# Changing a nanobody against peptidyl-prolyl cis-trans isomerase C

Target, peptidyl-prolyl cis-trans isomerase C: MAKTAAALHILVKEEKLALDLLEQIKNGADFGKLAKKHSICPSGKRGGDLGEFRQGQMVPAFDKVVFSCPVLEPTGPLHTQFGYHIIKVLYRN

Starting nanobody, numbered sequentially along the chain: QLQLVESGGGLVQAGGSMRLSCAASRNIAYYLVGWHRQAPGKQRELVAKIFIDDTDYADSVKGRFTISRDNTKNTVYLQMNSLKVEDTAVYYCAAQEPGRRPLYWGQGTQVTVSS

Here is the predicted structure of the unmutated complex.
Amino acid sequence: MAKTAAALHILVKEEKLALDLLEQIKNGADFGKLAKKHSICPSGKRGGDLGEFRQGQMVPAFDKVVFSCPVLEPTGPLHTQFGYHIIKVLYRN
Amino acid sequence: QLQLVESGGGLVQAGGSMRLSCAASRNIAYYLVGWHRQAPGKQRELVAKIFIDDTDYADSVKGRFTISRDNTKNTVYLQMNSLKVEDTAVYYCAAQEPGRRPLYWGQGTQVTVSS
């Protein structure tokens, strides 16, 4: 069966902001509230919730991180053509 | 399913202007949208892209082309000024949801610049 994952996500344009948000999340800040405030991705309106997706549905760099990083560990920043991503995998199947 | 339809192409004299439109079947305000072109015998190349308020252009068109959007119409535009014969190509609109792999493509519109 194809692998799946669910994750929370924040996308911002500037690395400095991404690093600051990541540090805040690691120190206990609510990921969802920061996503609603700062994320430029449509999922930001849903607290960064991407729902469940299959391996291969995200750009390769994002996909690699999601299927290799520790579950529930805020991870990033990941730089892509869209900006800087913060990712928190909720589960993988 | 996102659908994209390009329009506005045609024949224009060198030095002239033309505006292309890319109409989307739904809201694309947060998509990365790009104009690409393919001249005969060449590979398709990115000409301009817009993401939120950030724009970027190929060196060959900087200062002559402007990408813009009207989110109330789900439409992205390419204003082409000071057209050159080498701008002759089929122009394609492409859209990509942030972070997602697939690109959605239109069918293209022919631009022919005559000397």
């Amino acid at each position: 069966m194809a692998k799946t994952a669910a994750a929370l996500h924040i996308l911002v344009k500037e690395e400095k902001l991404a690093l600051d948000l990541l540090e805040q999340i690691k120190n206990g800040a609510d990921f969802g509230k920061l996503a609603k405030k700062h994320s430029i991705c449509p999922s930001g309106k849903r607290g960064g919730d991407l729902g469940e997706f299959r391996q291969g549905q995200m750009v390769p760099a994002f996909d690699k991180v999601v299927f290799s990083c520790p579950v529930l560990e805020p991870t990033g920043p990941l730089h892509t053509q869209f900006g800087y991503h913060i990712i928190k995998v909720l589960y993988r199947n | 399913q996102l659908q994209l339809v390009e329009s506005g192409g045609g024949l224009v004299q060198a030095g002239g202007s033309m505006r292309l439109s890319c109409a989307a079947s739904r809201n694309i305000a947060y998509y990365l949208v790009g104009w690409h072109r393919q001249a005969p015998g060449k590979q398709r190349e990115l000409v301009a892209k817009i993401f939120i308020d950030d724009t970027d252009y190929a060196d060959s068109v900087k200062g002559r082309f402007t990408i813009s959007r009207d989110n109330t119409k789900n439409t992205v535009y390419l204003q082409m000024n000071s057209l050159k014969v080498e701008d002759t190509a089929v122009y394609y609109c492409a859209a990509q949801e942030p972070g997602r792999r697939p690109l959605y493509w239109g069918q293209g519109t022919q631009v022919t610049v005559s000397s």

All structures and binding effects here are computed predictions, not measurements.

## Candidate 1

What does P98S/G99A, in the nanobody's CDR3, do to the starting design?

Predicted affinity falls. Originally, P98 rests against target L11 and F82, and G99 forms a backbone hydrogen bond with target V59. Serine may suit that nonpolar patch less well than proline, but the candidate cannot be placed reliably on the target, so the cause is uncertain. The starting design remains the running best.

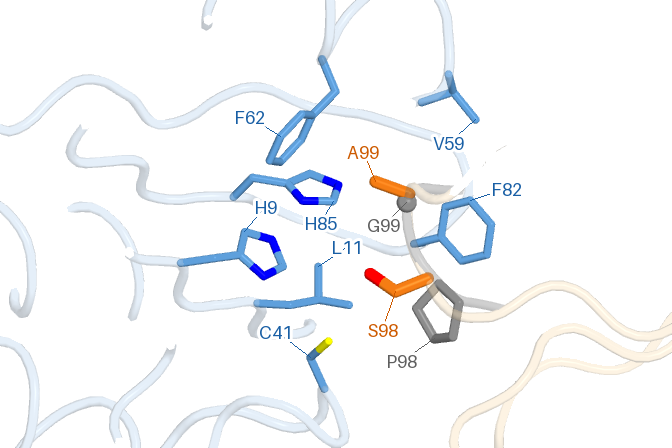
P98S/G99A near target L11, V59 and F82, with old side chains in gray, new ones in orange and target residues in blue. The close-ups each come from a single predicted structure, whose polar contacts are dashed; the discussion ignores those that don't recur across predictions.

## Candidate 2

How does the nanobody fare with Y30N/G99L, which changes CDR1 and CDR3?

This pair is expected to enhance affinity. L99 keeps the backbone hydrogen bond to target V59 and, where glycine has no side chain to offer, packs against target H9, L50, F62 and H85. N30 still touches target P42, as tyrosine does, and adds a hydrogen bond to the backbone of target I40. Elsewhere, binder P98 reaches target P42 and binder R101 settles against target Q57 and M58, while binder L32 loses target Q81.

Burying leucine in a pocket lined by rings and nonpolar groups is a plausible source of the gain, though its share cannot be separated from that of N30. Both changes enter the running best.

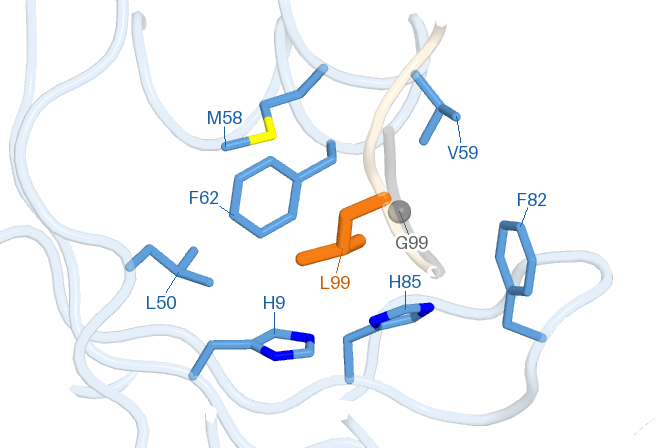
G99L among target H9, L50, V59, F62 and H85.

## Candidate 3

What follows from L99S/R100M in CDR3?

Predicted affinity falls, and neither change is kept. S99 retains the backbone bond to target V59 and the contact with target F62, and it hydrogen-bonds to target H85, but it no longer reaches target H9 or L50. M100 lies against target M58 just as arginine does. The contacts suggest that a new hydrogen bond does not repay the loss of leucine's packing, although R100M may also contribute.

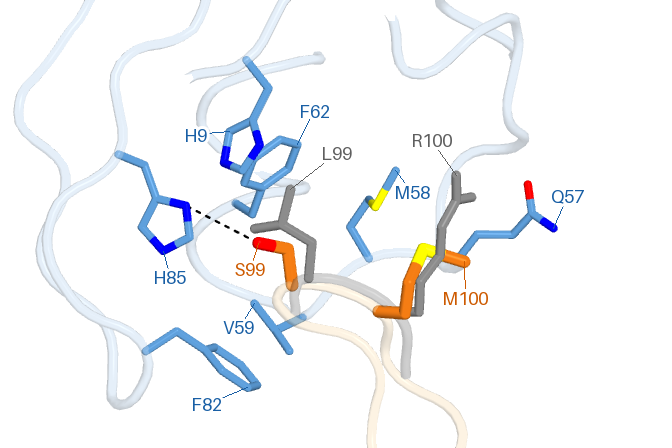
L99S/R100M beside target M58, V59, F62 and H85.

## Candidate 4

D53Y/P98W puts aromatic rings into CDR2 and CDR3. What is the effect?

Predicted affinity falls sharply. In the running best, D53 forms a salt bridge with target K13, and P98 sits against target L11, P42 and F82. Tyrosine removes the charge, and tryptophan may be too bulky for proline's place, but no dependable bound arrangement emerges to test either idea. The running best is unchanged.

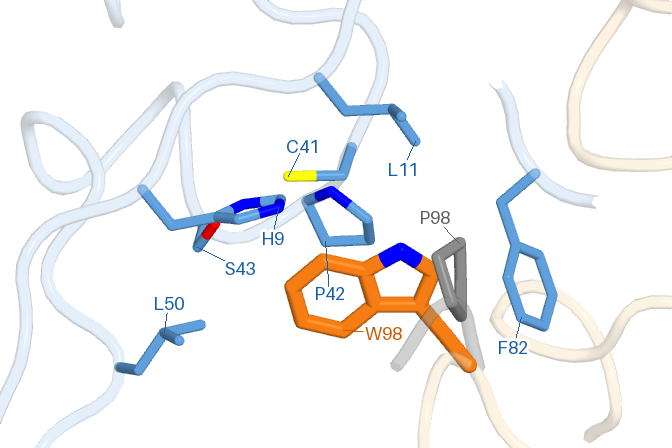
P98W with target L11, C41, P42 and F82.

## Candidate 5

Which way does L32W/D53L, in CDR1 and CDR2, move the prediction?

It is expected to reduce affinity, so it is dropped. L32 touches target F82 in the running best, and tryptophan would need more room there. Leucine at binder position 53 cannot pair with the charge of target K13. Either could matter, but the modelled complex is too uncertain to show the new contacts.

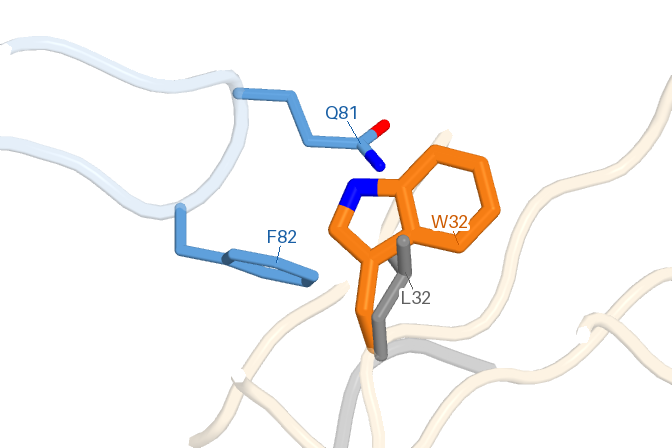
L32W next to target Q81 and F82.

## Candidate 6

What happens when CDR3 receives P98D/R100K?

A large fall in predicted affinity results, with no trustworthy placement on the target. Lysine preserves the charge and long stem of R100, which lies against target M58. Aspartate is the more drastic change, bringing a charge to where proline meets target L11, P42 and F82. The cost of taking that charge out of water is a likely explanation. Neither change goes forward.

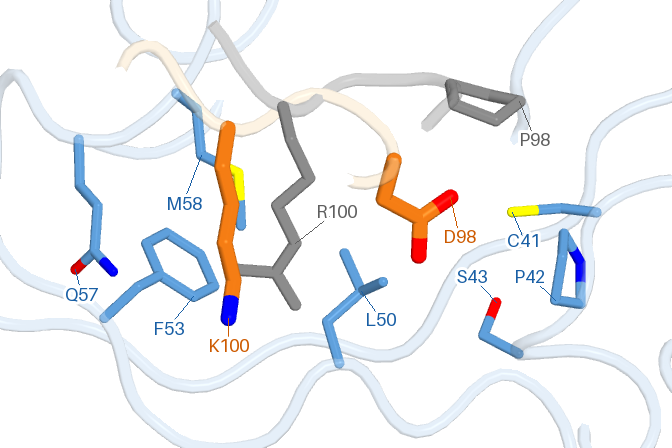
P98D/R100K near target C41, P42, Q57 and M58.

## Candidate 7

How does Q96L/L99I, also in CDR3, compare with the running best?

Predicted affinity falls, and the running best stands. Q96 only grazes target V59, Q81 and F82, whereas L99 occupies the pocket formed by target H9, L50, F62 and H85. Isoleucine has leucine's size but branches closer to the backbone, so it may fit differently. Without a reliable model of this complex, losing glutamine's polar group remains a possible cause too.

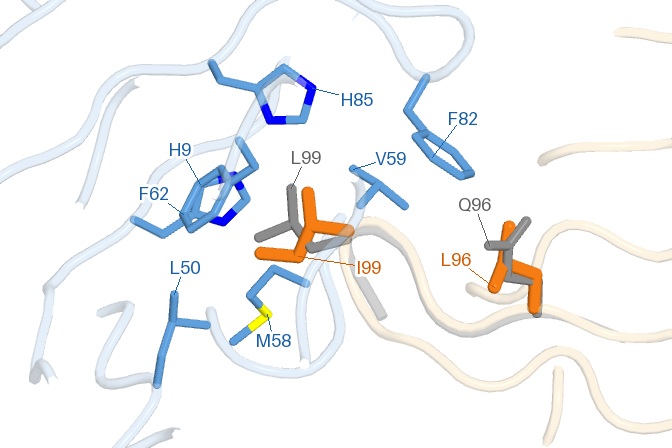
Q96L/L99I with target H9, L50, V59, F62 and F82.

## Candidate 8

What does the CDR3 pair P98I/R100K do?

Predicted affinity rises, and both changes join the running best. I98 keeps proline's contacts with target L11 and F82 and exchanges target P42 for C41, while K100 stays against target M58. Binder Q96 gains a hydrogen bond to target Q81, and binder L32 and D54 gain packing against target Q81 and K13, respectively. In return, binder N30 loses its hydrogen bond to target I40, binder F51 no longer packs against that residue, and binder R101 loses its packing against target Q57.

Candidate 6 has the same parent and also carries R100K, so isoleucine is clearly favored over aspartate at position 98, as these nonpolar surroundings would suggest. Whether lysine itself helps is unresolved.

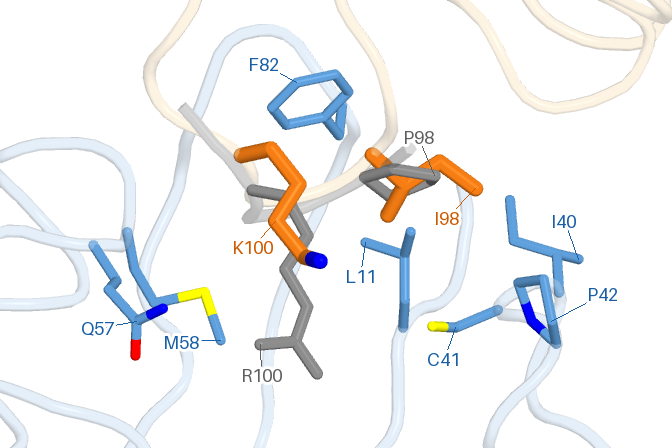
P98I/R100K beside target L11, C41, M58 and F82.

## Candidate 9

What is the result of I98L/L99H, at neighboring CDR3 positions?

The pair is expected to reduce affinity greatly and is discarded. It alters both the isoleucine that meets target L11, C41 and F82 and the leucine in the pocket by target F62. Histidine is flatter and more polar than leucine and may suit that pocket poorly, while I98L moves a branch point. No convincing complex is obtained, so these remain inferences.

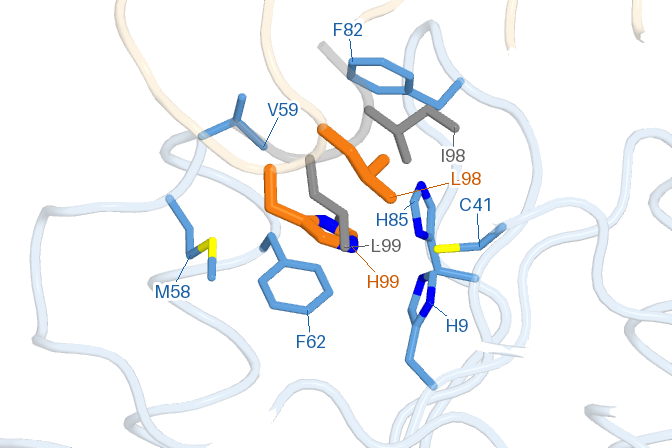
I98L/L99H among target H9, C41, F62, F82 and H85.

## Candidate 10

And what if I98L comes with a CDR1 change, as L32K/I98L?

Again predicted affinity falls steeply, and the binding geometry is unresolved. Lysine brings a charge to where L32 lies against target Q81 and F82, while the change at 98 affects another partner of target F82. The two losses with I98L hint that isoleucine's shape matters, but each includes a second change that could be responsible. The running best keeps L32 and I98.

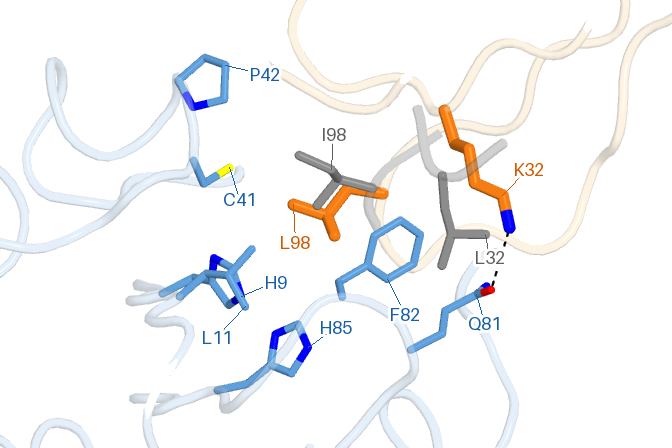
L32K/I98L near target L11, C41, Q81 and F82.

## Candidate 11

How does the prediction respond to I98H/K100L in CDR3?

A large reduction in affinity is expected, and neither change is retained. Histidine puts a polar ring where isoleucine contacts target L11, C41 and F82, and leucine removes the charge from the side chain beside target M58. A mismatch at the nonpolar patch is plausible, though the new contacts cannot be modelled with confidence.

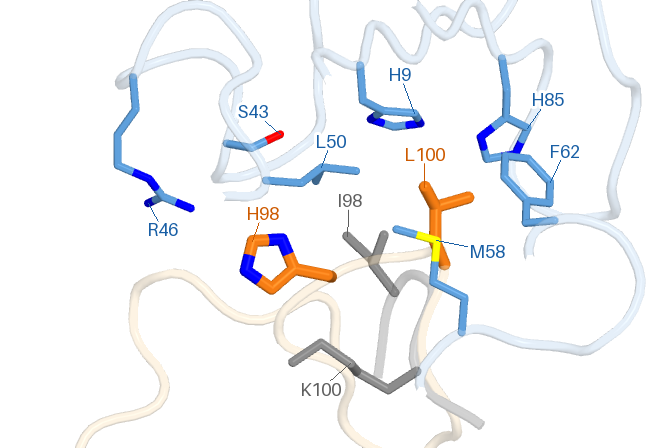
I98H/K100L with target H9, S43, L50 and M58.

## Candidate 12

What comes of L99I/R101W in CDR3?

Predicted affinity falls a long way. I99 keeps the backbone bond to target V59 and touches target L50, M58 and F62, but loses target H9 and H85. W101 keeps the backbone bond to target Q57 and lies against target M58, V59 and P60, yet lacks arginine's hydrogen bonds to the backbone of target G56 and M58. Nonpolar contact alone seems not to replace the lost fit and polar bonds, though the two effects cannot be separated. The running best stays.

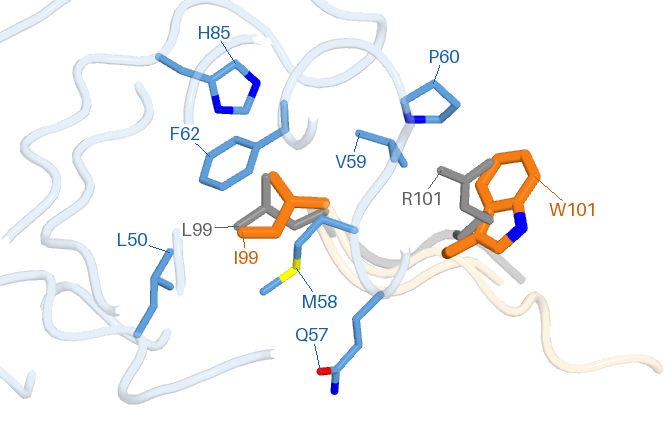
L99I/R101W beside target L50, Q57, M58, P60 and F62.

## Candidate 13

What does P102Y/L103E, farther along CDR3, bring?

It is expected to enhance affinity, and both changes are carried forward. Neither position makes steady contact with the target before or after, so the contacts do not explain the gain. An indirect effect on the loop's shape is possible.

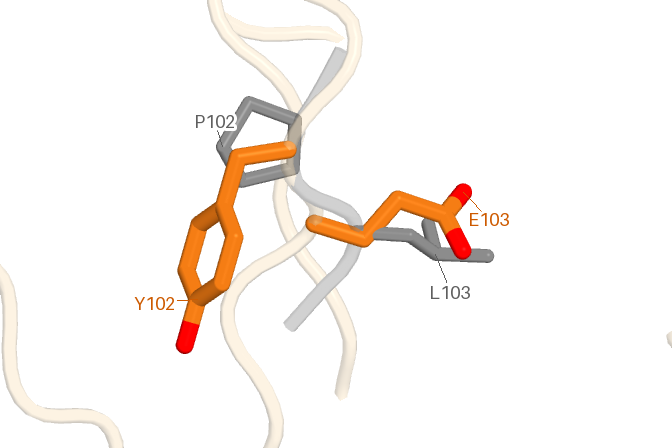
P102Y/L103E, with no target residue close enough to be drawn.

## Candidate 14

Where does L99A/K100L, in CDR3, leave the design?

Predicted affinity falls markedly, so the pair is set aside. A99 holds the backbone bond to target V59 and still touches target F62, but falls short of target H9, L50 and H85. L100 maintains the contact with target M58. Binder R101, although unchanged, loses its hydrogen bonds to the backbone of target G56 and M58. An underfilled pocket and a disturbed neighbor may both contribute.

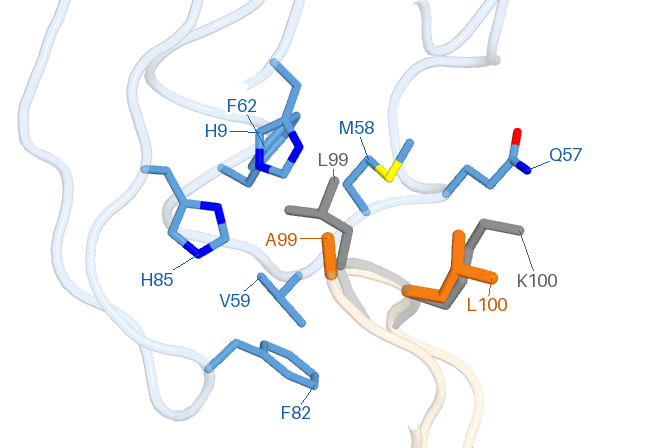
L99A/K100L among target H9, M58, V59, F62 and H85.

## Candidate 15

N30W/I98Y enlarges side chains in CDR1 and CDR3. How does it fare?

This candidate is expected to reduce affinity substantially. W30 keeps asparagine's contact with target P42 and adds target C41. Y98 touches target C41, P42 and F82 but gives up target L11. The rings may crowd each other around the same target residues, or the lost contact may be important. The running best retains N30 and I98.

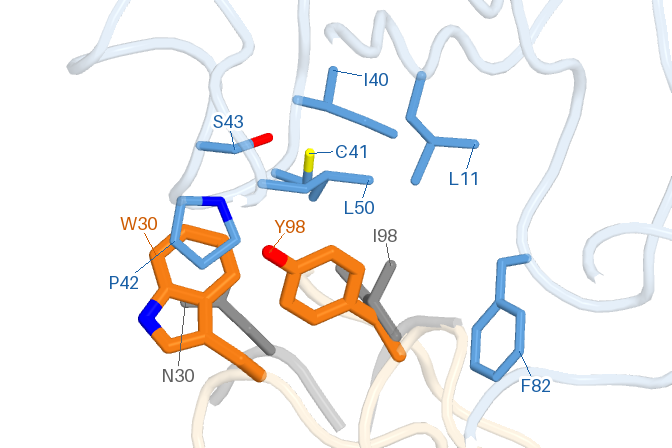
N30W/I98Y near target L11, C41, P42 and F82.

## Candidate 16

What is the consequence of Q96A/R101F in CDR3?

Predicted affinity falls heavily, and neither change is adopted. In the running best, Q96 hydrogen-bonds to target Q81, and R101 to the backbone of target G56 and M58. Alanine and phenylalanine side chains can make no such bonds. That is a reasonable explanation, but there is no credible bound structure to confirm it.

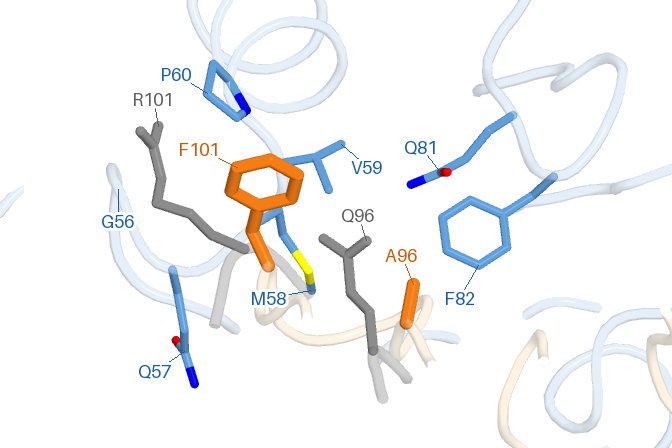
Q96A/R101F with target G56, Q57, M58, Q81 and F82.

## What the predictions favor

The overall best is candidate 13, carrying Y30N/P98I/G99L/R100K/P102Y/L103E: QLQLVESGGGLVQAGGSMRLSCAASRNIANYLVGWHRQAPGKQRELVAKIFIDDTDYADSVKGRFTISRDNTKNTVYLQMNSLKVEDTAVYYCAAQEILKRYEYWGQGTQVTVSS

Its predicted affinity is far above that of the starting design, and its interface is modelled with moderate confidence.

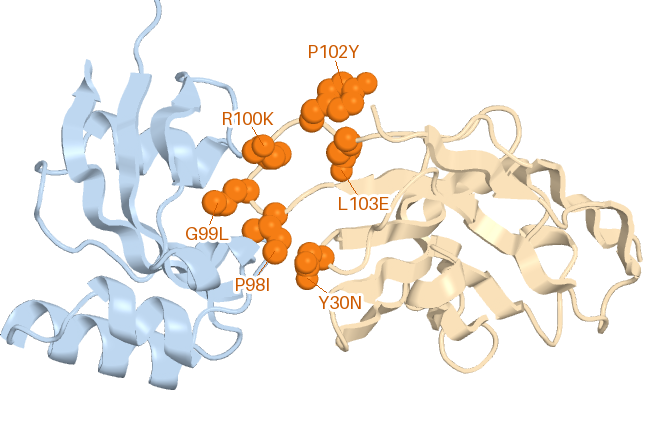
The whole final complex, with the target in pale blue, the nanobody in pale orange and side chains that differ from the start as orange spheres.

CDR3 carries most of the modelled interface, held by backbone hydrogen bonds from binder positions 99 and 101 to target V59 and Q57. The predictions favor leucine at 99, filling the pocket of target H9, L50, F62 and H85, and isoleucine at 98, against target L11, C41 and F82, where proline is also accommodated. Around this nonpolar core they favor hydrogen-bonding side chains: arginine at 101 for the backbone of target G56 and M58, and glutamine at 96 for target Q81. A long, positively charged side chain at 100 lies against target M58. Binder Y102 and E103 are favored together, without steady target contact.

In the other loops, the best design places N30 against target P42, nonpolar L32 and F51 against target F82, and an acidic CDR2 residue, D54, opposite target K13.

The predictions disfavor designs with small, polar or differently branched residues at binder position 99, and those with polar, charged or aromatic residues, or even leucine, at 98. Designs also fare worse with an aromatic at 101, a nonpolar residue at 96 or 100, tryptophan or lysine at 32, or no acid at 53. Because every candidate pairs two changes, these preferences are tendencies rather than isolated effects.